Biochemist: The target is a DUF1795 domain-containing protein from Brachybacterium, possibly one domain of a longer chain. The binder is a nanobody. I'll number residues sequentially along each chain, not by an antibody scheme.
Target sequence: MTEHEVVIPGVAEVTARVSVPATWTTELLEEPRVFVASMPSETAGPFGDNVIVSIERLGDDAPEDLEELQGLVYAQAFATVPDFYALDDRPLDVDGQEGWFRASLQTSPSGVTAINRQVFTRVGDVLITLALTSMALRDREVTELFQQVLDSLSIIVQEGEDR
Starting binder sequence: QVQLQESGGGLVQAGGSLRLSCAASGSISGFSSMGWYRQAPGKLRELVAAIFRSGYIHYADSVKGRFTISRDNAKNTVYLQMNSLKAEDTAVYYCNARSNTRPPRTAYWGQGTQVTVSS

Predicted starting complex, target first:
């Protein structure tokens, strides 16, 4: 496991640290602007398991309550994610913060059944999302890996004068 | 089990108005959210509007200022008032409700109602 710092331009007052498998490749995508860690293509088979961390500023009209915010995220995923099916939905602690957990099924572009496990937490008007998506056939390994990645997640809020 | 029945769709000229209704066979006060989705032929389904138990409301950017979602808990009904209709609003509109009970969370769907906006 190797630790990475996630810093998103435009939201730098909130950063995250997360650990992912040392053999995985990492990058910061530009559109959408997210941190991605991916299983090496030579070991992936038909689906490359991945971790995605996003840090995004919410609009002024976003719900204040985390349960409502996750409900909106659900509604948008249900509209657009192929074969979306929720398996679990519940509150949990994320780095000492109130958070929300969702596990769901989806169909990948290559036609593979995948399990998405994600956690949401909010600091002020900033939403932090950690997601692990994996091929459903890796179910036991995925559960253990998700717990390790989640336990490694720390959220850092920068204090002081706005720059 | 709760059943949802949409009504109020139809053919209307651009600039016109329609009011969609979604009647539930049981109490809607227990749902965490209710909302409207739409799907046009060859397009992905999209969320149009949602109303949450707390009263929080979300609208898609494409309908803000033109559409209004509301609910009447006494009638177990959710409404979508659609004003200033455009050709691009043509779609099948579906009512959805989501329970807040422990997983798997139950989602209920209506059968859909066609809205057609002619120019």
């Amino acid at each position: 496991m190797t630790e990475h710092e996630v810093v998103i331009p435009g939201v730098a007052e909130v950063t995250a640290r997360v650990s992912v498998p040392a053999t995985w490749t990492t990058e910061l995508l530009e559109e959408p602007r997210v941190f991605v860690a991916s299983m090496p293509s030579e070991t992936a088979g038909p689906f490359g398991d991945n971790v995605i961390v996003s840090i995004e500023r919410l609009g002024d009209d976003a719900p204040e309550d985390l349960e409502e915010l996750q409900g909106l995220v659900y509604a948008q995923a249900f509209a657009t994610v192929p074969d979306f099916y929720a398996l679990d939905d519940r509150p949990l602690d994320v780095d000492g913060q109130e958070g929300w957990f969702r596990a769901s099924l989806q169909t990948s572009p290559s036609g593979v059944t995948a399990i998405n496990r994600q956690v949401f937490t909010r600091v002020g008007d900033v939403l932090i999302t950690l997601a692990l998506t994996s091929m459903a056939l890796r179910d036991r390994e995925v559960t253990e890996l998700f717990q390790q990645v989640l336990d490694s997640l720390s959220i850092i809020v920068q204090e002081g004068e706005d720059r | 089990q709760v059943q949802l029945q949409e009504s109020g769709g139809g053919l209307v000229q651009a600039g016109g108005s329609l009011r969609l209704s979604c009647a539930a066979s049981g109490s809607i006060s227990g749902f965490s959210s209710m909302g409207w989705y739409r799907q046009a032929p060859g397009k992905l389904r999209e969320l149009v509007a949602a109303i949450f138990r707390s009263g929080y409301i979300h609208y898609a950017d494409s309908v803000k200022g033109r559409f209004t979602i509301s609910r009447d808990n006494a009638k177990n009904t959710v409404y979508l008032q659609m004003n200033s209709l455009k050709a691009e609003d043509t779609a099948v509109y579906y009512c959805n409700a989501r329970s807040n009970t422990r997983p798997p969370r139950t989602a209920y769907w209506g059968q859909g109602t066609q809205v057609t906006v002619s120019s």
How does the starting design sit on the target?

Structural biologist: We can't say with any confidence. The model finds no placement it trusts, so there are no contacts to read. Everything we discuss is computed: a structure prediction model scores each interface, and that score, not a laboratory measurement, decides whether a candidate counts as better or worse.

Biochemist: The starting design is the current lead, then. The first candidate changes Phe52, in the binder's second CDR loop, to isoleucine. True or false: F52I would cost the binder some of its predicted binding to the target?

Structural biologist: True, a plain loss is predicted, so the lead stays as it is. Neither version has a trusted pose, so contacts can't explain it. Isoleucine is still greasy but lacks the flat aromatic ring, and that ring may be what matters.

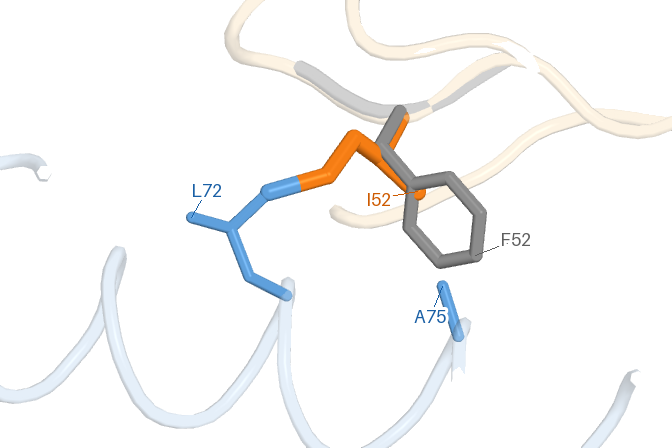
Close-up of F52I, with the old binder laid onto the new pose: the old side chain is gray, the new one orange, and the target's Leu72 and Ala75 blue. These views use one predicted model apiece and draw its polar contacts as dashes; a bond that most other predictions lack is treated as absent in the text.

Biochemist: Two positions along the same loop is Ser54. What is the net effect on predicted binding when the current lead is altered to give the S54N variant?

Structural biologist: A net loss, and a plain one; the lead is unchanged. Asparagine is polar like serine but larger, so size could be the problem. With no dependable pose before or after, that is only a guess.

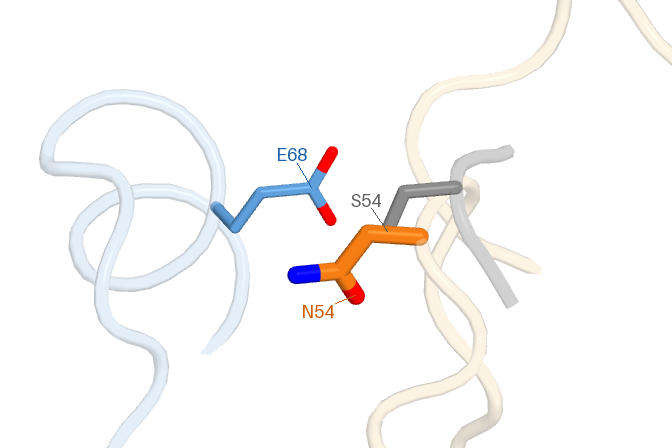
Close-up of S54N beside the target's Glu68.

Biochemist: Next is a pair: Y56R in the second CDR loop and R98E in the third. One swaps an aromatic ring for a positive charge, the other turns a positive charge negative. Is this candidate predicted to be a stronger binder?

Structural biologist: No, it's predicted to be plainly weaker, and it is not carried forward. Neither residue can be placed reliably in either version. The mutations were made together, so the loss can't be assigned to one of them.

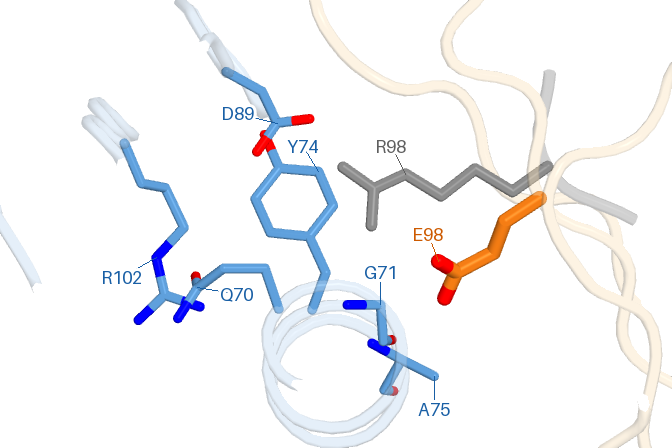
Close-up of R98E with the target's Gln70, Gly71, Tyr74, Ala75, Asp89 and Arg102.

Biochemist: Another pair, both in the third CDR loop: R98Y, which trades charge for an aromatic ring, and N100D, which gives a neutral polar side chain a negative charge. Is the double mutant a stronger or weaker binder than the current lead, by prediction?

Structural biologist: Weaker, by a plain margin, so the lead stands. The target has several acidic residues, and an added aspartate could be repelled by them, but without a firm pose we can't tell whether either mutation is responsible.

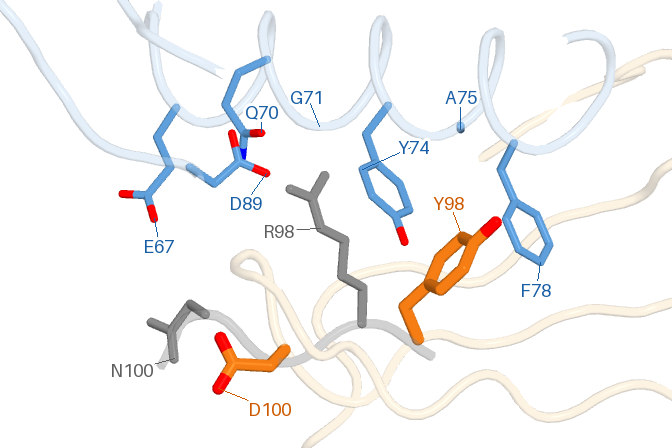
Close-up of R98Y and N100D with the target's Glu67, Gln70, Gly71, Tyr74, Ala75, Phe78 and Asp89.

Biochemist: Back to the second CDR loop, where His58 becomes lysine. True or false: H58K would cost the binder some of its predicted binding?

Structural biologist: True, binding is predicted to drop plainly, and the histidine stays. Lysine is longer, more flexible and positively charged. An acidic surface might have welcomed that charge, yet the prediction goes the other way, and no reliable contacts show why.

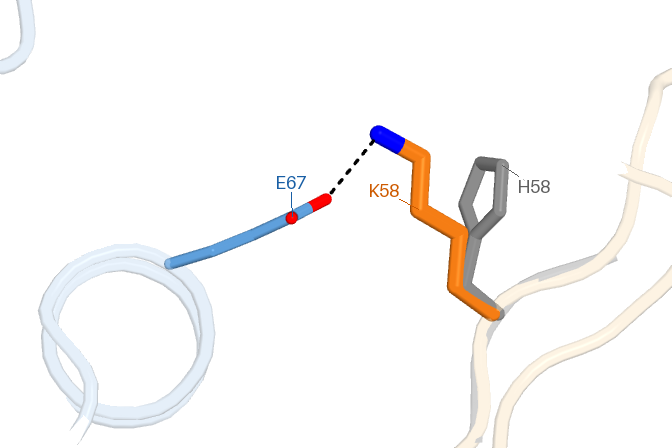
Close-up of H58K, with the old binder laid onto the new pose, beside the target's Glu67.

Biochemist: Now Y56V in the second loop together with R102N in the third. What is the net effect on predicted binding?

Structural biologist: A net loss, again plain, so the lead doesn't move. Valine gives up tyrosine's ring and hydroxyl, while asparagine gives up arginine's charge. Either could hurt, but the pair doesn't separate them and the pose remains uncertain.

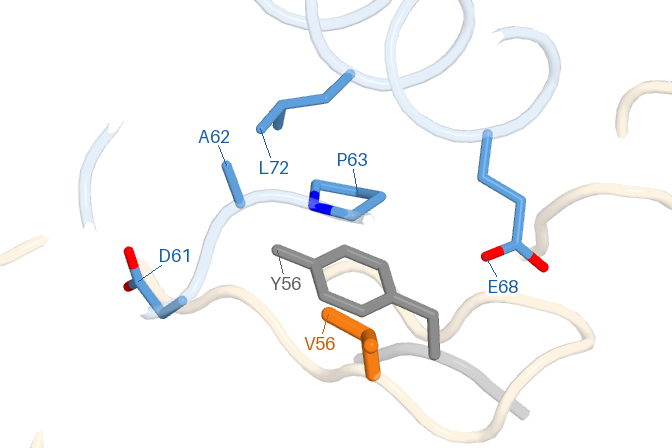
Close-up of Y56V with the target's Asp61, Ala62, Pro63, Glu68 and Leu72.

Biochemist: R98Y returns, this time without a partner. Is it a stronger binder in the prediction?

Structural biologist: No, it's a plainly weaker one, and Arg98 is kept. So the tyrosine is unfavorable here even without N100D. Losing the positive charge is a possible reason, though no trusted contact backs it up yet.

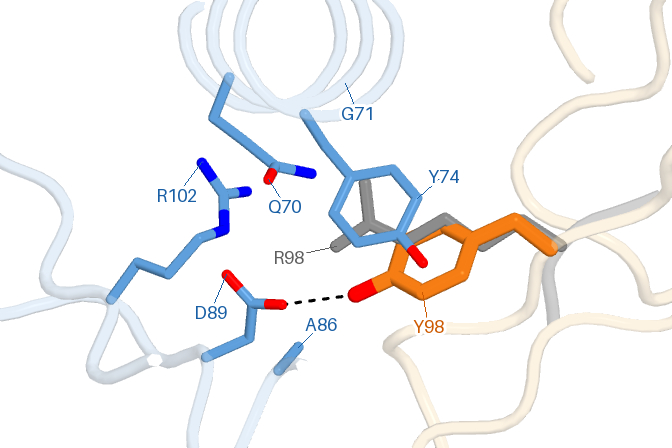
Close-up of R98Y with the target's Gln70, Gly71, Tyr74, Ala86, Asp89 and Arg102.

Biochemist: Ser54 comes up again, now shrinking to glycine. Is the S54G variant predicted to be stronger or weaker than the current lead?

Structural biologist: Stronger, by a plain margin, and it becomes the new lead. Gly54 makes only light contact with the target's Glu68, too little to account for the gain directly. Glycine is smaller than serine and asparagine is larger, so both results at this position fit a preference for a small residue.

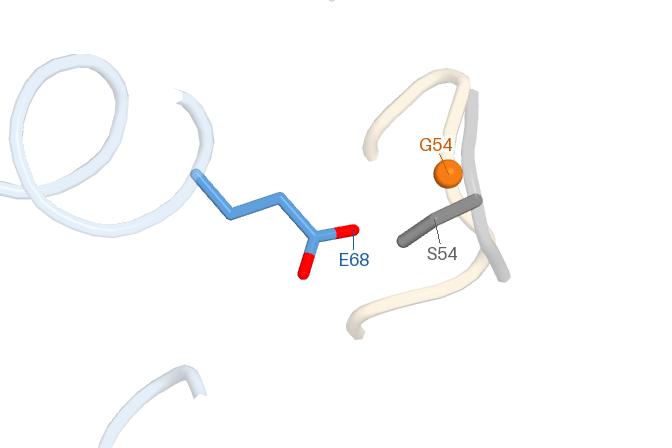
Close-up of S54G beside the target's Glu68.

Biochemist: With Gly54 in place, the next candidate changes Arg98 to phenylalanine. True or false: R98F would cost the binder some of its predicted binding?

Structural biologist: True, a plain loss is predicted, so the lead keeps Arg98. In the lead, that arginine lies against the target's Tyr74 and forms a salt bridge with Asp89, though it also sits near the like-charged Arg102. Phe98 keeps Tyr74 and adds Ala75, while the binder's Thr101 now meets Glu67. The lost salt bridge may outweigh those gains.

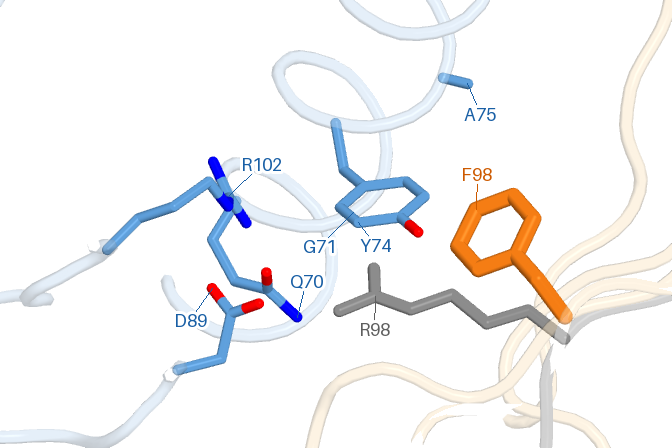
Close-up of R98F with the target's Gln70, Gly71, Tyr74, Ala75, Asp89 and Arg102.

Biochemist: Next, S32D in the first CDR loop comes with G54S, which puts the original serine back. What is the net effect on predicted binding?

Structural biologist: A large net loss, so neither mutation is kept. Ser32 had no lasting contact with the target, and Gly54 had only its light touch on Glu68. In the double mutant the trusted pose disappears. Restoring Ser54 undoes a change that had helped, so it probably contributes; the share due to Asp32 is unknown.

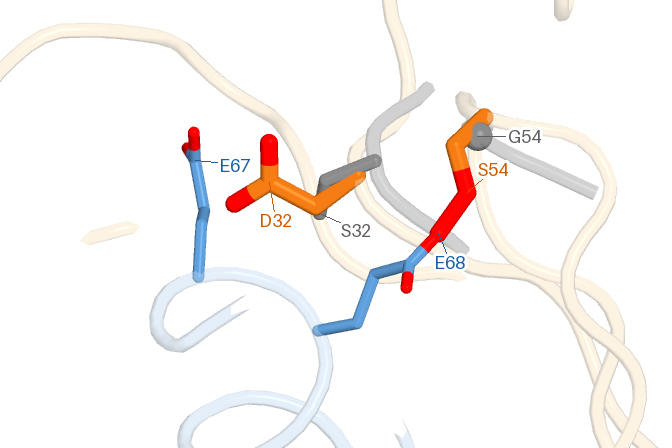
Close-up of G54S and S32D with the target's Glu67 and Glu68.

Biochemist: R98F is back, now paired with A107P near the end of the third CDR loop. Is this double mutant a stronger binder, by prediction?

Structural biologist: Yes, much stronger, and it becomes the current lead. Phe98 gives up the salt bridge with Asp89 but now rests against Tyr74, Ala75 and Phe78. Ala107 only grazed Phe78, whereas Pro107 packs against it, and the binder's Leu47 gains contact with Gln76. R98F alone had lost ground, so the gain depends on having Pro107 as well, perhaps through a larger shared greasy surface. A107P alone is untested.

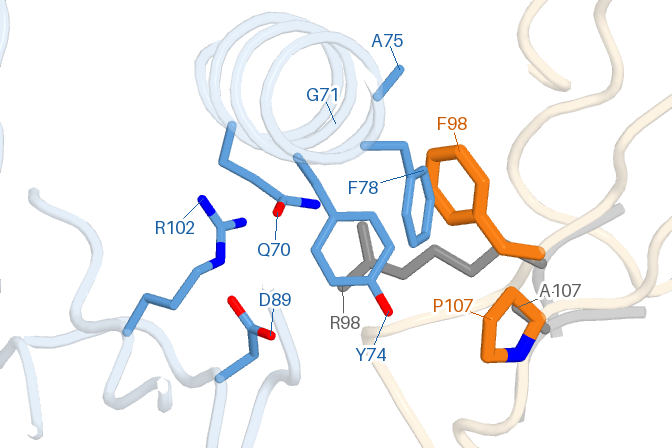
Close-up of R98F and A107P with the target's Gln70, Gly71, Tyr74, Ala75, Phe78, Asp89 and Arg102.

Biochemist: The lead now carries Gly54, Phe98 and Pro107. Further along the third loop, Arg105 becomes glutamate. Is R105E predicted to be stronger or weaker than the lead?

Structural biologist: Weaker, plainly, so Arg105 stays. It only brushes the target's Tyr74 and Asp89, and Glu105 holds no steady contact at all. Nearby, the binder's Arg102 picks up Arg90, and its Pro104 picks up Ala86 and Leu87, but that doesn't rescue the score. A negative charge close to Asp89 is a likely drawback.

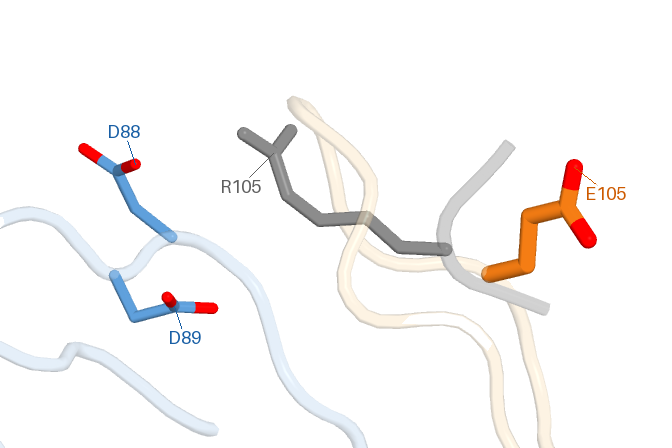
Close-up of R105E with the target's Asp88 and Asp89.

Biochemist: The same arginine can also become proline, which carries no charge. True or false: R105P would cost the binder some of its predicted binding?

Structural biologist: True, and the predicted loss is large; the lead is unchanged. Oddly, Pro105 touches more than Arg105 did: it packs on Tyr74 and Asp89, and its backbone hydrogen-bonds to Tyr74. Pro104 also gains Ala86 and Leu87. The contacts therefore don't explain the drop. Losing the positive charge near Asp89 is one reason that would fit both replacements.

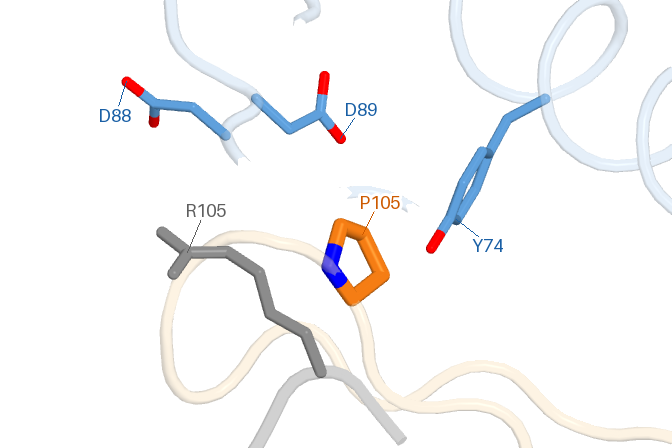
Close-up of R105P with the target's Tyr74, Asp88 and Asp89.

Biochemist: Now two mutations in the second CDR loop: F52Y, which adds a hydroxyl to the ring, and Y56N, which removes a ring. What is the net effect on predicted binding when the lead takes both?

Structural biologist: A large net loss, so both originals stay. In the lead, Phe52 packs on the target's Gly71 and Leu72. Tyr56 lies against Ala62, Pro63, Glu68 and Leu72; its side chain hydrogen-bonds to the backbone of Asp61, and its own backbone bonds to Glu68. The double mutant has no trusted pose. Asparagine is too small to replace tyrosine's broad contact, which may be much of the trouble, but F52Y can't be cleared.

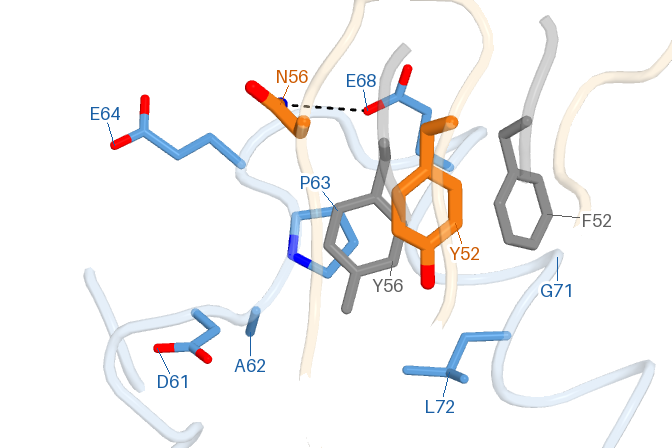
Close-up of Y56N and F52Y with the target's Asp61, Ala62, Pro63, Glu64, Glu68, Gly71 and Leu72.

Biochemist: One more pair: Y56R in the second loop and F98Q in the third, each replacing an aromatic ring with a polar side chain. Is this candidate a stronger binder in the prediction?

Structural biologist: No, it's much weaker, and the lead stands. Tyr56 has the contacts I just described, and Phe98 sits on Tyr74, Ala75 and Phe78. With both rings gone, the confident pose goes too. Losing aromatic surface is a reasonable explanation, though the two losses can't be weighed separately.

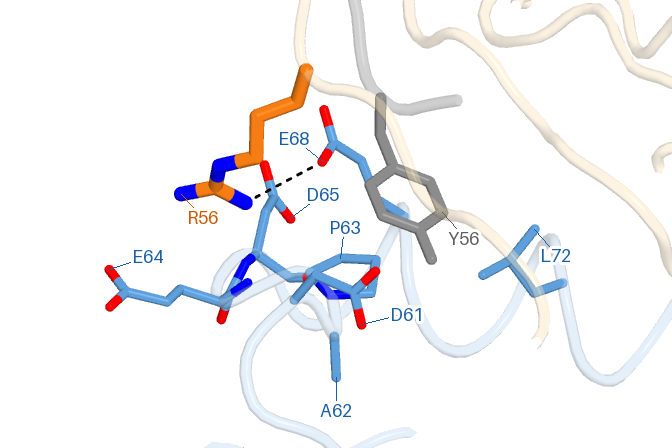
Close-up of Y56R with the target's Asp61, Ala62, Pro63, Glu64, Asp65, Glu68 and Leu72.

Biochemist: Which design finishes best, and how does it compare with the start?

Structural biologist: The one carrying S54G, R98F and A107P. It is predicted to be far better than the starting design, with moderate confidence in its interface.
Final binder sequence: QVQLQESGGGLVQAGGSLRLSCAASGSISGFSSMGWYRQAPGKLRELVAAIFRGGYIHYADSVKGRFTISRDNAKNTVYLQMNSLKAEDTAVYYCNAFSNTRPPRTPYWGQGTQVTVSS

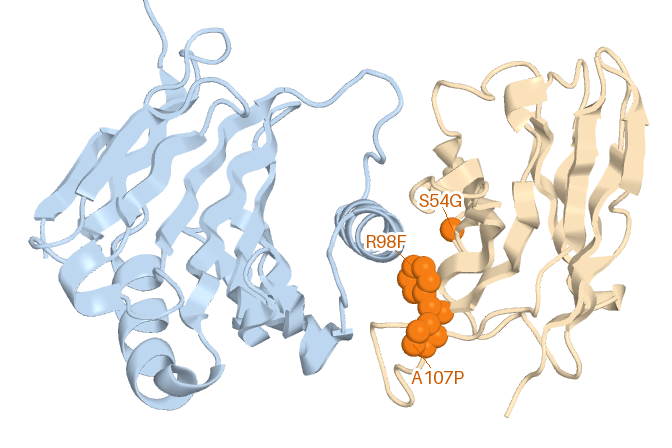
The whole final complex, with the target pale blue, the binder pale orange, and the side chains that differ from the start shown as orange spheres.

Biochemist: So what does this target want from a binder?

Structural biologist: The predictions favor aromatic and greasy side chains over the target's helical surface around Leu72, Tyr74, Ala75 and Phe78, with polar contacts at the edges. In the second CDR loop, Phe52 covers Gly71 and Leu72, and isoleucine is a poor substitute. Tyr56 supplies both a ring and a hydrogen bond to Asp61's backbone; every candidate that replaced it lost, though always alongside another mutation. Position 54 favors glycine over serine or asparagine. His58 packs on Leu72 and hydrogen-bonds to Gln76, and lysine there is disfavored.

Biochemist: And the third loop and the framework?

Structural biologist: Position 98 depends on its surroundings. Arginine beats phenylalanine or tyrosine when Ala107 is present, but phenylalanine together with Pro107 does far better, so I'd treat those two as a unit. Asn100 hydrogen-bonds to Gln70, and Thr101 packs on Glu67 and Trp100. Arg105 is best left positive, since both glutamate and proline lose. From the framework, Tyr37, Leu47 and Trp109 add to the greasy contact around Ala75 and Phe78, while Lys64 forms a salt bridge with Asp61. What to avoid, as the predictions have it, is negative charge at 105 near Asp89, bulk at 54, and giving up the rings at 52 and 56.